The target was a DUF1376 domain-containing protein from Oxalobacteraceae, possibly represented here by a single domain. The binder was a nanobody of 114 residues. All structures and binding effects described here came from computation, and none was measured.

Target sequence: MVATRKKKADIWMPLYVSDYLAATMHLSAEQHGAYLLLLMVAWKSEGRLPNDPVQLQAISRLNPVRWKANEAALKAFFFVTSEYWINNRLREELAKANRITEAKARSGRKGAAARWQIDGERMPN

Starting nanobody: QVQLVETGGGLVQPGGSLRLSCTASGFDFSINAMTWYRQAPGKQRELVAVISSSGSDTNYTDSVRGRFTISRDNTKNMVYLQMNSLKPEDTAVYYCNVGGTGSWGQGTQVTVSS

Here is the predicted structure of the unmutated complex.
Amino acid sequence: MVATRKKKADIWMPLYVSDYLAATMHLSAEQHGAYLLLLMVAWKSEGRLPNDPVQLQAISRLNPVRWKANEAALKAFFFVTSEYWINNRLREELAKANRITEAKARSGRKGAAARWQIDGERMPN
Amino acid sequence: QVQLVETGGGLVQPGGSLRLSCTASGFDFSINAMTWYRQAPGKQRELVAVISSSGSDTNYTDSVRGRFTISRDNTKNMVYLQMNSLKPEDTAVYYCNVGGTGSWGQGTQVTVSS
Repeated sequence: MVATRKKKADIWMPLYVSDYLAATMHLSAEQHGAYLLLLMVAWKSEGRLPNDPVQLQAISRLNPVRWKANEAALKAFFFVTSEYWINNRLREELAKANRITEAKARSGRKGAAARWQIDGERMPN
Repeated sequence: QVQLVETGGGLVQPGGSLRLSCTASGFDFSINAMTWYRQAPGKQRELVAVISSSGSDTNYTDSVRGRFTISRDNTKNMVYLQMNSLKPEDTAVYYCNVGGTGSWGQGTQVTVSS
């Protein structure tokens, strides 16, 4: 059985300010808000979103009229297949974040000294 | 297997024009938006232009708006960047891209100098 476990993706998401600003100079505030919501859900969903307008509208909090007006600008940040909108940068960053979490759990040395903030999962080892 | 091949770069004088082409393969081109980026030495790669999957919606970074035109031909799996009124600050390697990061070609060098 594959048990659900807490990942770093459920707690924080890296946002590289310079990269984000350089890639989004053309977006409106509405589009930034929608894009951020899509990114956060994709971050929690292995870097991908369902290619389903109803679900994407719900995630981005855009009604159908606003979705239609903004879809093209938002879609441009994803690799689209028949089933998914995929953000490859997020998948790369998610894989990196998971490796760091695994390394810290395996170390054990820092776990004993760092008791100030832990997400409540049992310490491995 | 995404492959992106950029061509059409070169050396041009200020005020000149170039037309860049990108041939795409290994994915469903017709349902994906396409983007041109550029990277000058020592700088971050930056967005230049974006075109929707149908070609009906385009947008540009402010520094190129009115001078550059992005277009696509879905029957040939090609995207283009027409660059007019070129300036020295347009000097960079130009890349086409699909879906943000992760799928980059070799790029094509554009050099604008007198």

Residues were numbered sequentially along each chain, without an antibody scheme. The site centred on the target stretch from Ala72 to Ser82, which ran from a helix into a strand, along with Ile86 to Glu92 and the loop residue His26. A script chose the changes, always applying them to the best design so far, the baseline. Below, target residues are marked as such, and all others belong to the nanobody.

## Candidate 1: position 99

With p.Gly99Leu, the modelled interface deteriorated sharply. Gly99 in CDR3 had only grazed target Ala76 to Phe79 and Asn88, and with leucine the nanobody could not be placed reliably. There may have been no room for a side chain.

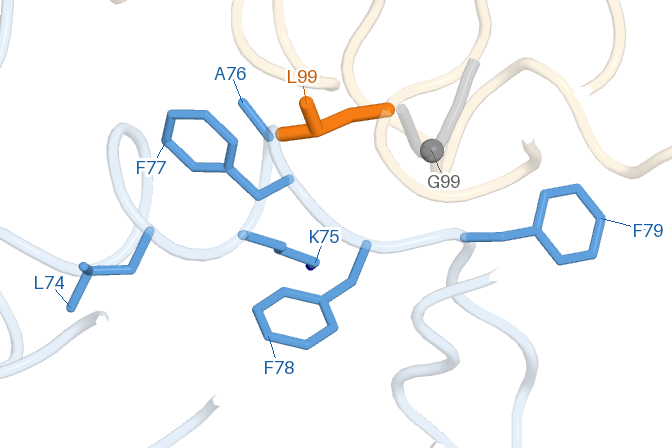
The p.Gly99Leu change overlaid on the baseline pose near target Leu74 to Phe79, with the old side chain gray, the new one orange and target residues blue. The close-ups each come from a single predicted structure, whose polar contacts are dashed; the text follows the consensus of the predictions, so the two can differ.

## Candidate 2: position 27

The change p.Phe27Lys was predicted to be very harmful. Phe27 in CDR1 had rested against target Phe79, and the lysine variant found no convincing position. A flexible, charged side chain was probably a poor partner for that aromatic ring.

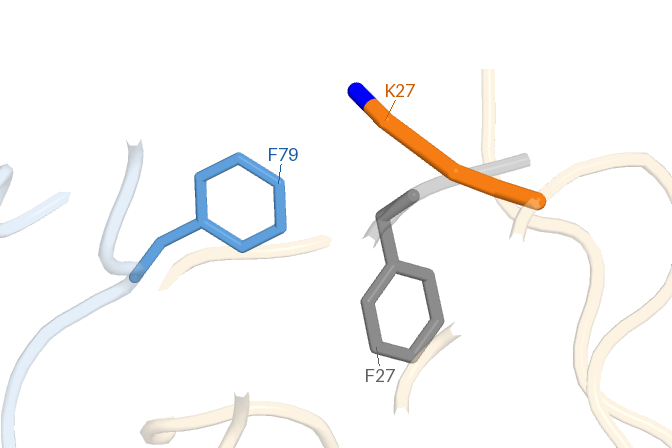
The p.Phe27Lys change overlaid on the baseline pose beside target Phe79.

## Candidate 3: positions 31, 50, 59 and 101

Under p.Ile31Leu + p.Val50Ile + p.Asn59His + p.Thr101Trp, the modelled interface improved, and this became the baseline. Leu31 kept the packing against target Val80 and Thr81. In CDR2, His59 still lay against target His26, and Ile50 remained marginal. The clearest difference was in CDR3, where threonine had skimmed target Arg89 and the broad tryptophan ring now met target Asn88. The gain came despite the loss of a hydrogen bond from framework Gln44 to target Asp19, and no single change could be credited.

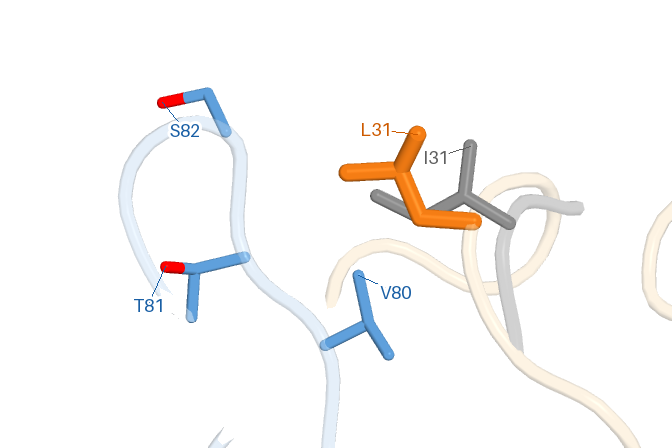
The p.Ile31Leu change beside target Val80, Thr81 and Ser82.

## Candidate 4: positions 28, 33, 50 and 102

The combination p.Asp28Thr + p.Ala33Lys + p.Ile50Val + p.Gly102Pro was predicted to do serious harm, leaving no dependable model of the complex. Of the four original residues, only Ala33 had made a firm contact, with target Ala76. Lysine may have crowded that spot, or proline may have distorted CDR3.

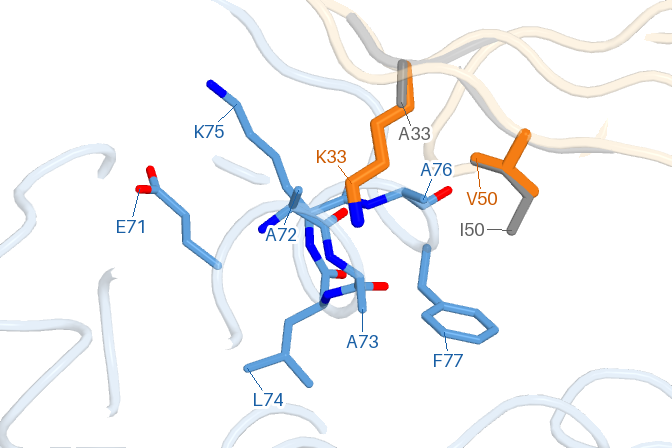
The p.Ala33Lys and p.Ile50Val changes overlaid on the baseline pose along target Glu71 to Phe77.

## Candidate 5: position 102

On its own, p.Gly102Asn was predicted to be helpful and was carried forward. Glycine had hardly reached target Glu92, whereas asparagine packed against it and formed a hydrogen bond, as suits an amide facing a carboxylate. Two backbone-to-backbone hydrogen bonds also appeared, from Gly99 to target Phe79 and from Gly100 to target Asn88. This suggested that the loop as a whole had seated better.

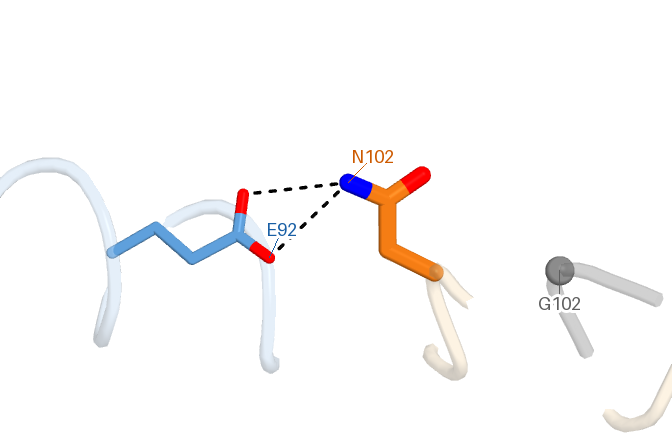
The p.Gly102Asn change beside target Glu92.

## Candidate 6: positions 27, 32, 50 and 59

After p.Phe27Leu + p.Asn32Asp + p.Ile50Asp + p.His59Leu, the modelled interface deteriorated severely, and the binding mode became uncertain. Phe27 had contacted target Phe79, Asn32 had hydrogen-bonded to the backbone of target Val80, and both Ile50 and His59 now leaned on target His26 in the baseline. Burying two new carboxylates could have been costly, though the causes could not be separated.

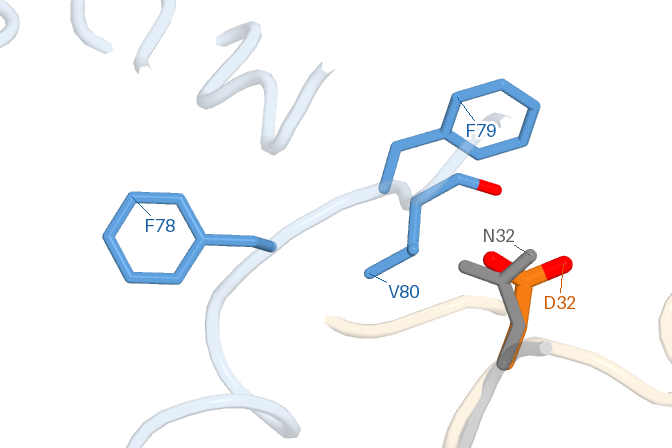
The p.Asn32Asp change overlaid on the baseline pose near target Phe78, Phe79 and Val80.

## Candidate 7: position 99

The prediction for p.Gly99Ile was one of major harm. Glycine had paired its backbone with that of target Phe79, while isoleucine gave no trustworthy pose. A branched side chain was plausibly too bulky for so close an approach.

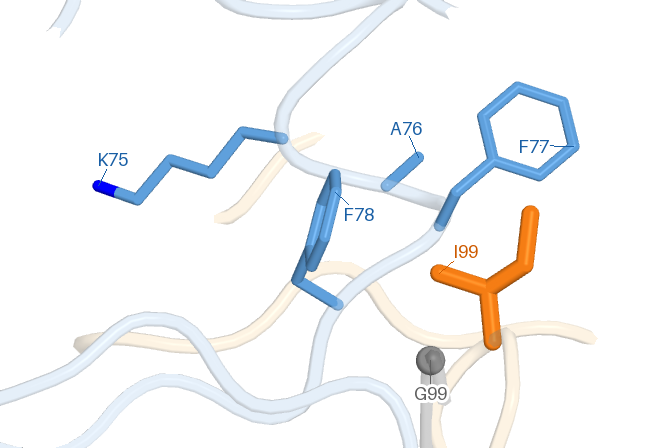
The p.Gly99Ile change overlaid on the baseline pose near target Lys75 to Phe78.

## Candidate 8: position 28

The change p.Asp28Asn was predicted to be harmless but no help, so the baseline stayed. Asp28 in CDR1 had brushed target Thr81 and Ser82, and asparagine made no lasting contact. The charge apparently mattered little at this edge of the site.

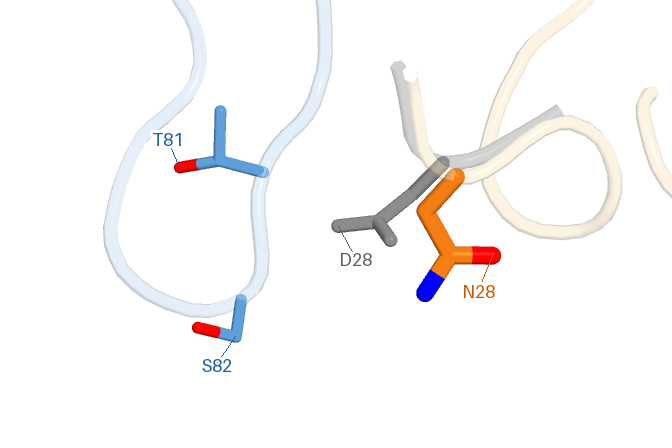
The p.Asp28Asn change near target Thr81 and Ser82.

## Candidate 9: positions 31, 57, 59 and 101

Together, p.Leu31Asn + p.Asp57Thr + p.His59Asn + p.Trp101Thr made the modelled interface deteriorate greatly, with no clear placement. Leu31 had covered target Val80 and Thr81, Asp57 target Ala72, and His59 target His26. In the baseline, Trp101 spanned target Phe79, Asn88, Ile118 and Met123. Swapping leucine and tryptophan for small polar residues may have removed too much nonpolar surface, although neither was tested alone.

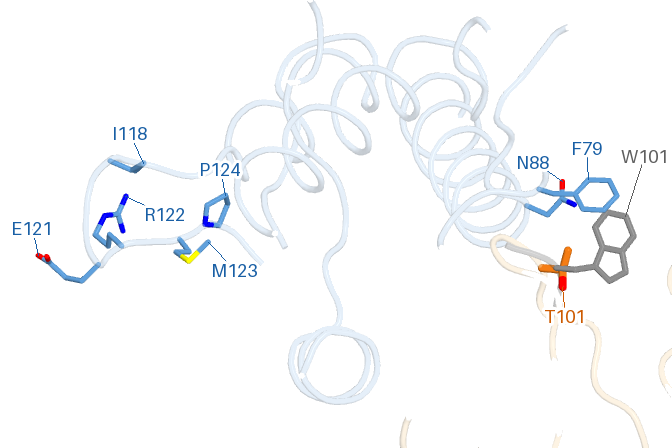
The p.Trp101Thr change among target Phe79, Asn88, Ile118 and Met123.

## Candidate 10: position 99

The change p.Gly99Ala was predicted to be strongly harmful. Alanine kept the backbone hydrogen bond to target Phe79 and added packing against target Ala76, so the contacts did not explain the loss. Perhaps even a methyl group strained the fit, or the loop needed a backbone shape that glycine adopts most easily.

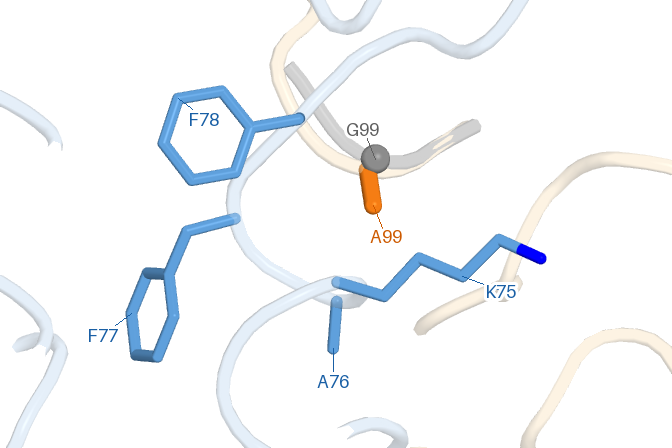
The p.Gly99Ala change beside target Lys75 to Phe78.

## Candidate 11: positions 32, 100, 102 and 103

With p.Asn32Ala + p.Gly100Thr + p.Asn102His + p.Ser103Gly, the modelled interface deteriorated badly and no stable arrangement emerged. Ser103 had made no persistent contact, but Asn32, Gly100 and Asn102 had hydrogen-bonded to target Val80, Asn88 and Glu92, respectively. Disturbing three polar anchors at once was a likely cause.

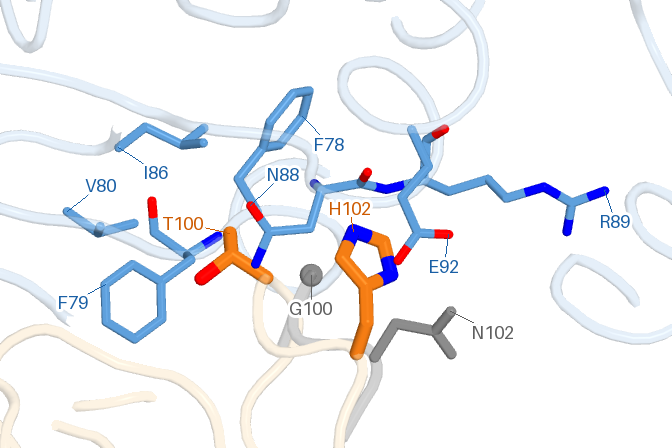
The p.Gly100Thr and p.Asn102His changes overlaid on the baseline pose near target Phe79, Asn88 and Glu92.

## Candidate 12: position 99

For p.Gly99Asn, the predicted harm was large. Asparagine retained the backbone bond to target Phe79, hydrogen-bonded to the backbone of target Ala76, and packed against target Ala76 and Phe77. Meanwhile, Asp57 lost touch with target Ala72. Accommodating the side chain may have shifted the nanobody, so extra local contacts did not mean a better fit.

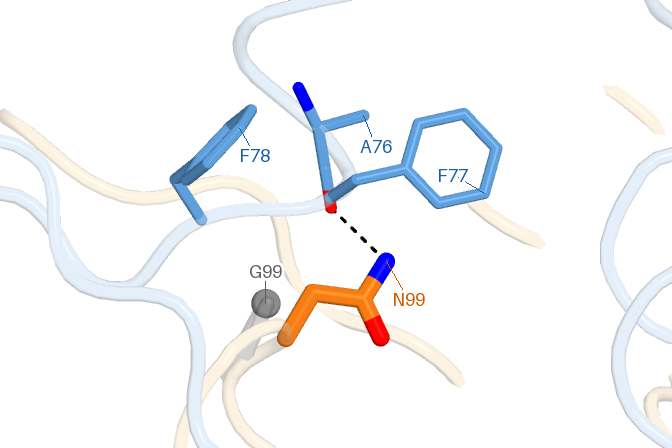
The p.Gly99Asn change beside target Ala76, Phe77 and Phe78.

## Candidate 13: positions 32, 53, 98 and 101

The set p.Asn32Val + p.Ser53Tyr + p.Val98Arg + p.Trp101Val was predicted to be highly harmful and yielded no credible pose. Val98 and Trp101 had both pressed on target Phe79, Asn32 had bonded to target Val80, and Ser53 had scarcely met target Lys75. Adding a charge beside that phenylalanine while shrinking the tryptophan could have spoiled the hydrophobic cluster, among other possibilities.

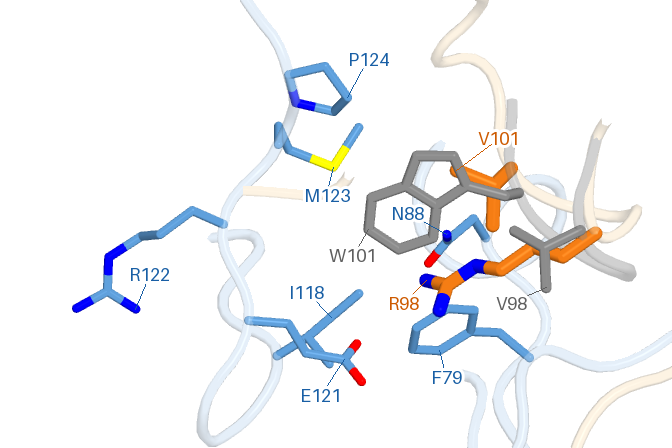
The p.Trp101Val and p.Val98Arg changes overlaid on the baseline pose near target Phe79, Asn88 and Met123.

## Candidate 14: position 52

Following p.Ser52Leu, the modelled interface deteriorated markedly. Ser52 in CDR2 had lightly touched target Ala72. Leucine packed against it, but Asp57 lost its own contact there. The larger residue may have displaced its neighbour, though that exchange hardly explained the size of the drop.

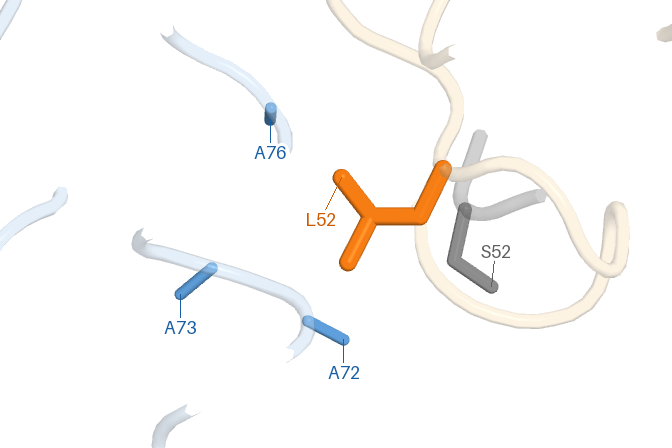
The p.Ser52Leu change beside target Ala72, Ala73 and Ala76.

## Candidate 15: position 57

The modelled interface improved with p.Asp57Trp, which joined the baseline. Aspartate in this CDR2 position had contacted only target Ala72, while tryptophan lay across target Ala72 and Ala73. These alanines offered no charged partner for a carboxylate, and their low, nonpolar surface probably suited a flat ring.

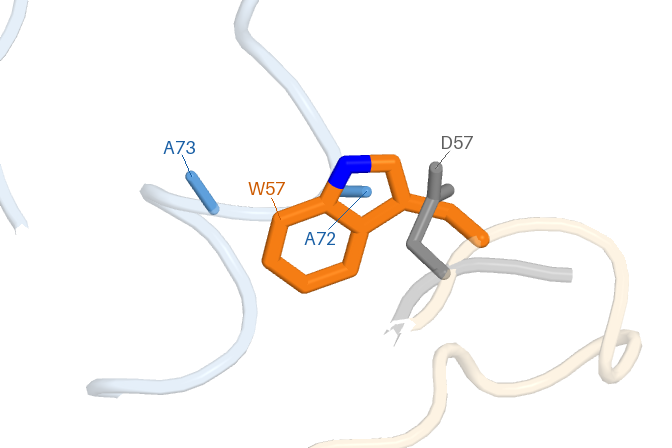
The p.Asp57Trp change beside target Ala72 and Ala73.

## Candidate 16: position 32

Tried alone, p.Asn32Asp was predicted to be severely harmful, with no reliable docking. Asn32 in CDR1 had packed against target Val80 and hydrogen-bonded to its backbone. Aspartate has nearly the same shape but lacks the amide donor and carries a charge, either of which could have undone the contact. This change might also have been enough to account for candidate 6.

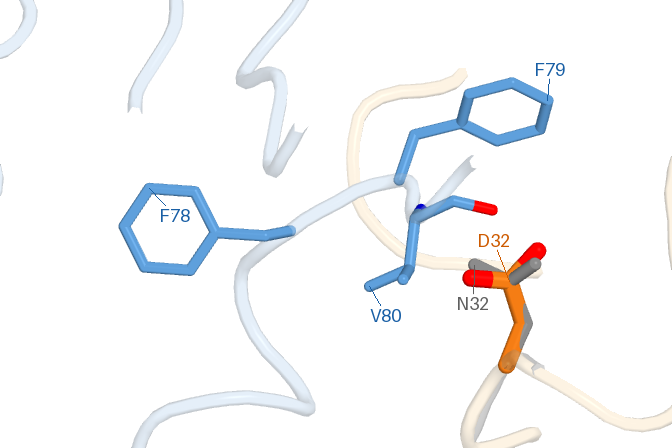
The p.Asn32Asp change overlaid on the baseline pose beside target Phe78, Phe79 and Val80.

## Candidate 17: positions 27, 31, 99 and 100

Heavy harm was predicted for p.Phe27Tyr + p.Leu31Ile + p.Gly99Phe + p.Gly100Tyr, and the pose was left unresolved. The CDR1 changes were conservative, at residues facing target Phe79 to Thr81. The glycines were likelier suspects, since Gly99 had made a backbone bond to target Phe79, and Gly100 to both target Phe77 and Asn88. Two rings would probably have obstructed that pairing.

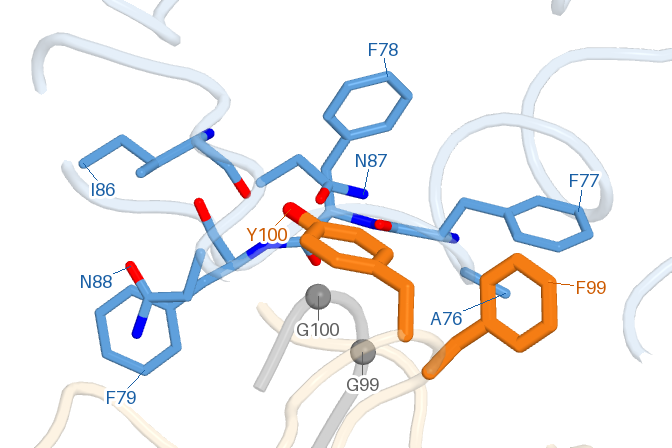
The p.Gly100Tyr and p.Gly99Phe changes overlaid on the baseline pose near target Phe77, Phe79 and Asn88.

## Candidate 18: positions 57, 99, 100 and 102

Under p.Trp57Ile + p.Gly99Phe + p.Gly100Asn + p.Asn102His, the modelled interface deteriorated steeply. Ile57 reached target Ala72 but no longer target Ala73. Phe99 packed against target Ala76 and Phe77, yet the backbone bonds of both former glycines vanished, and His102 lost the link to target Glu92. CDR3 appeared to have been unseated, though no one change could be blamed.

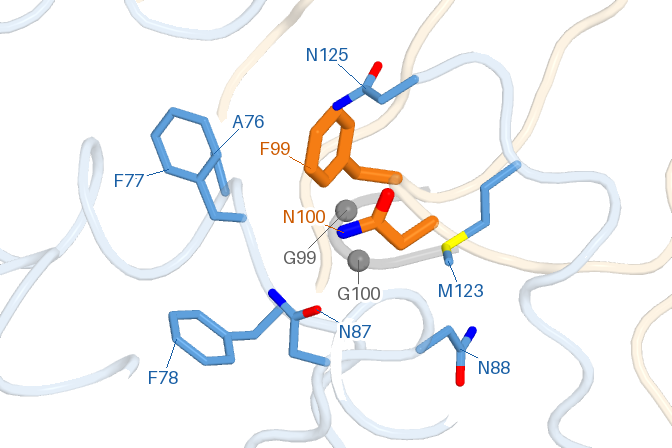
The p.Gly100Asn and p.Gly99Phe changes near target Ala76, Phe77 and Asn88.

## Candidate 19: position 50

The change p.Ile50Ser was predicted to be deeply harmful. Isoleucine had packed against target His26, and serine left the nanobody without a well-defined position. Since valine had served in the starting design, this spot seemed to need some hydrophobic bulk.

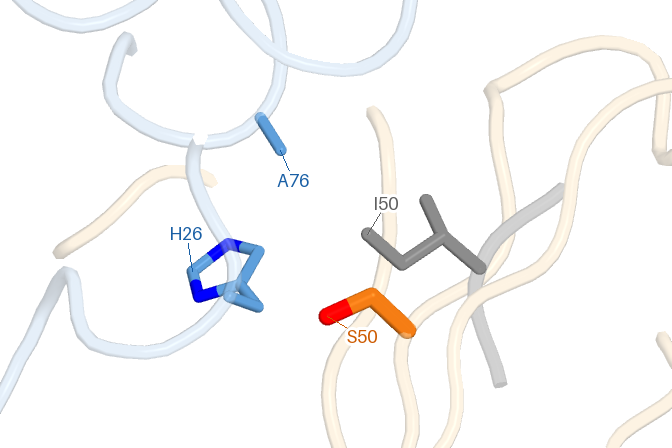
The p.Ile50Ser change overlaid on the baseline pose near target His26 and Ala76.

## The resulting design

The best design overall was candidate 15, carrying p.Ile31Leu + p.Val50Ile + p.Asp57Trp + p.Asn59His + p.Thr101Trp + p.Gly102Asn. Its interface was modelled with confidence and was predicted to be far better than the starting one.

Final nanobody: QVQLVETGGGLVQPGGSLRLSCTASGFDFSLNAMTWYRQAPGKQRELVAIISSSGSWTHYTDSVRGRFTISRDNTKNMVYLQMNSLKPEDTAVYYCNVGGWNSWGQGTQVTVSS

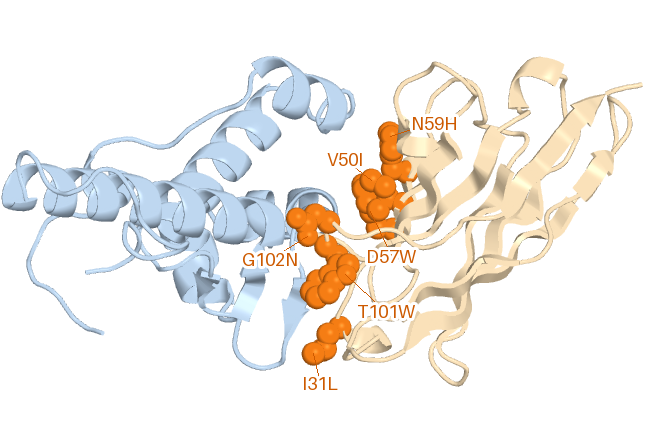
The whole final complex, with the target pale blue, the nanobody pale orange and side chains that differ from the start shown as orange spheres.

## What the target wanted

The predictions favored a nonpolar cluster around target Phe79, formed by Val2, Phe27, Val98 and Trp101. Beside it, they favored glycines at 99 and 100, whose backbones bonded to target Phe77, Phe79 and Asn88. The evidence was strongest at 99, as position 100 was never changed alone.

They also favored amides at 32 and 102, facing the backbone of target Val80 and the acidic target Glu92, a broad ring at 57 over target Ala72 and Ala73, and a hydrophobic residue at 50 against target His26. Leu31, Ala33 and His59 completed the interface, although their individual worth was not established.

The models argued against every side chain tried at 99, lysine at 27, aspartate at 32, serine at 50 and leucine at 52. They favored added contact only where the existing fit was preserved.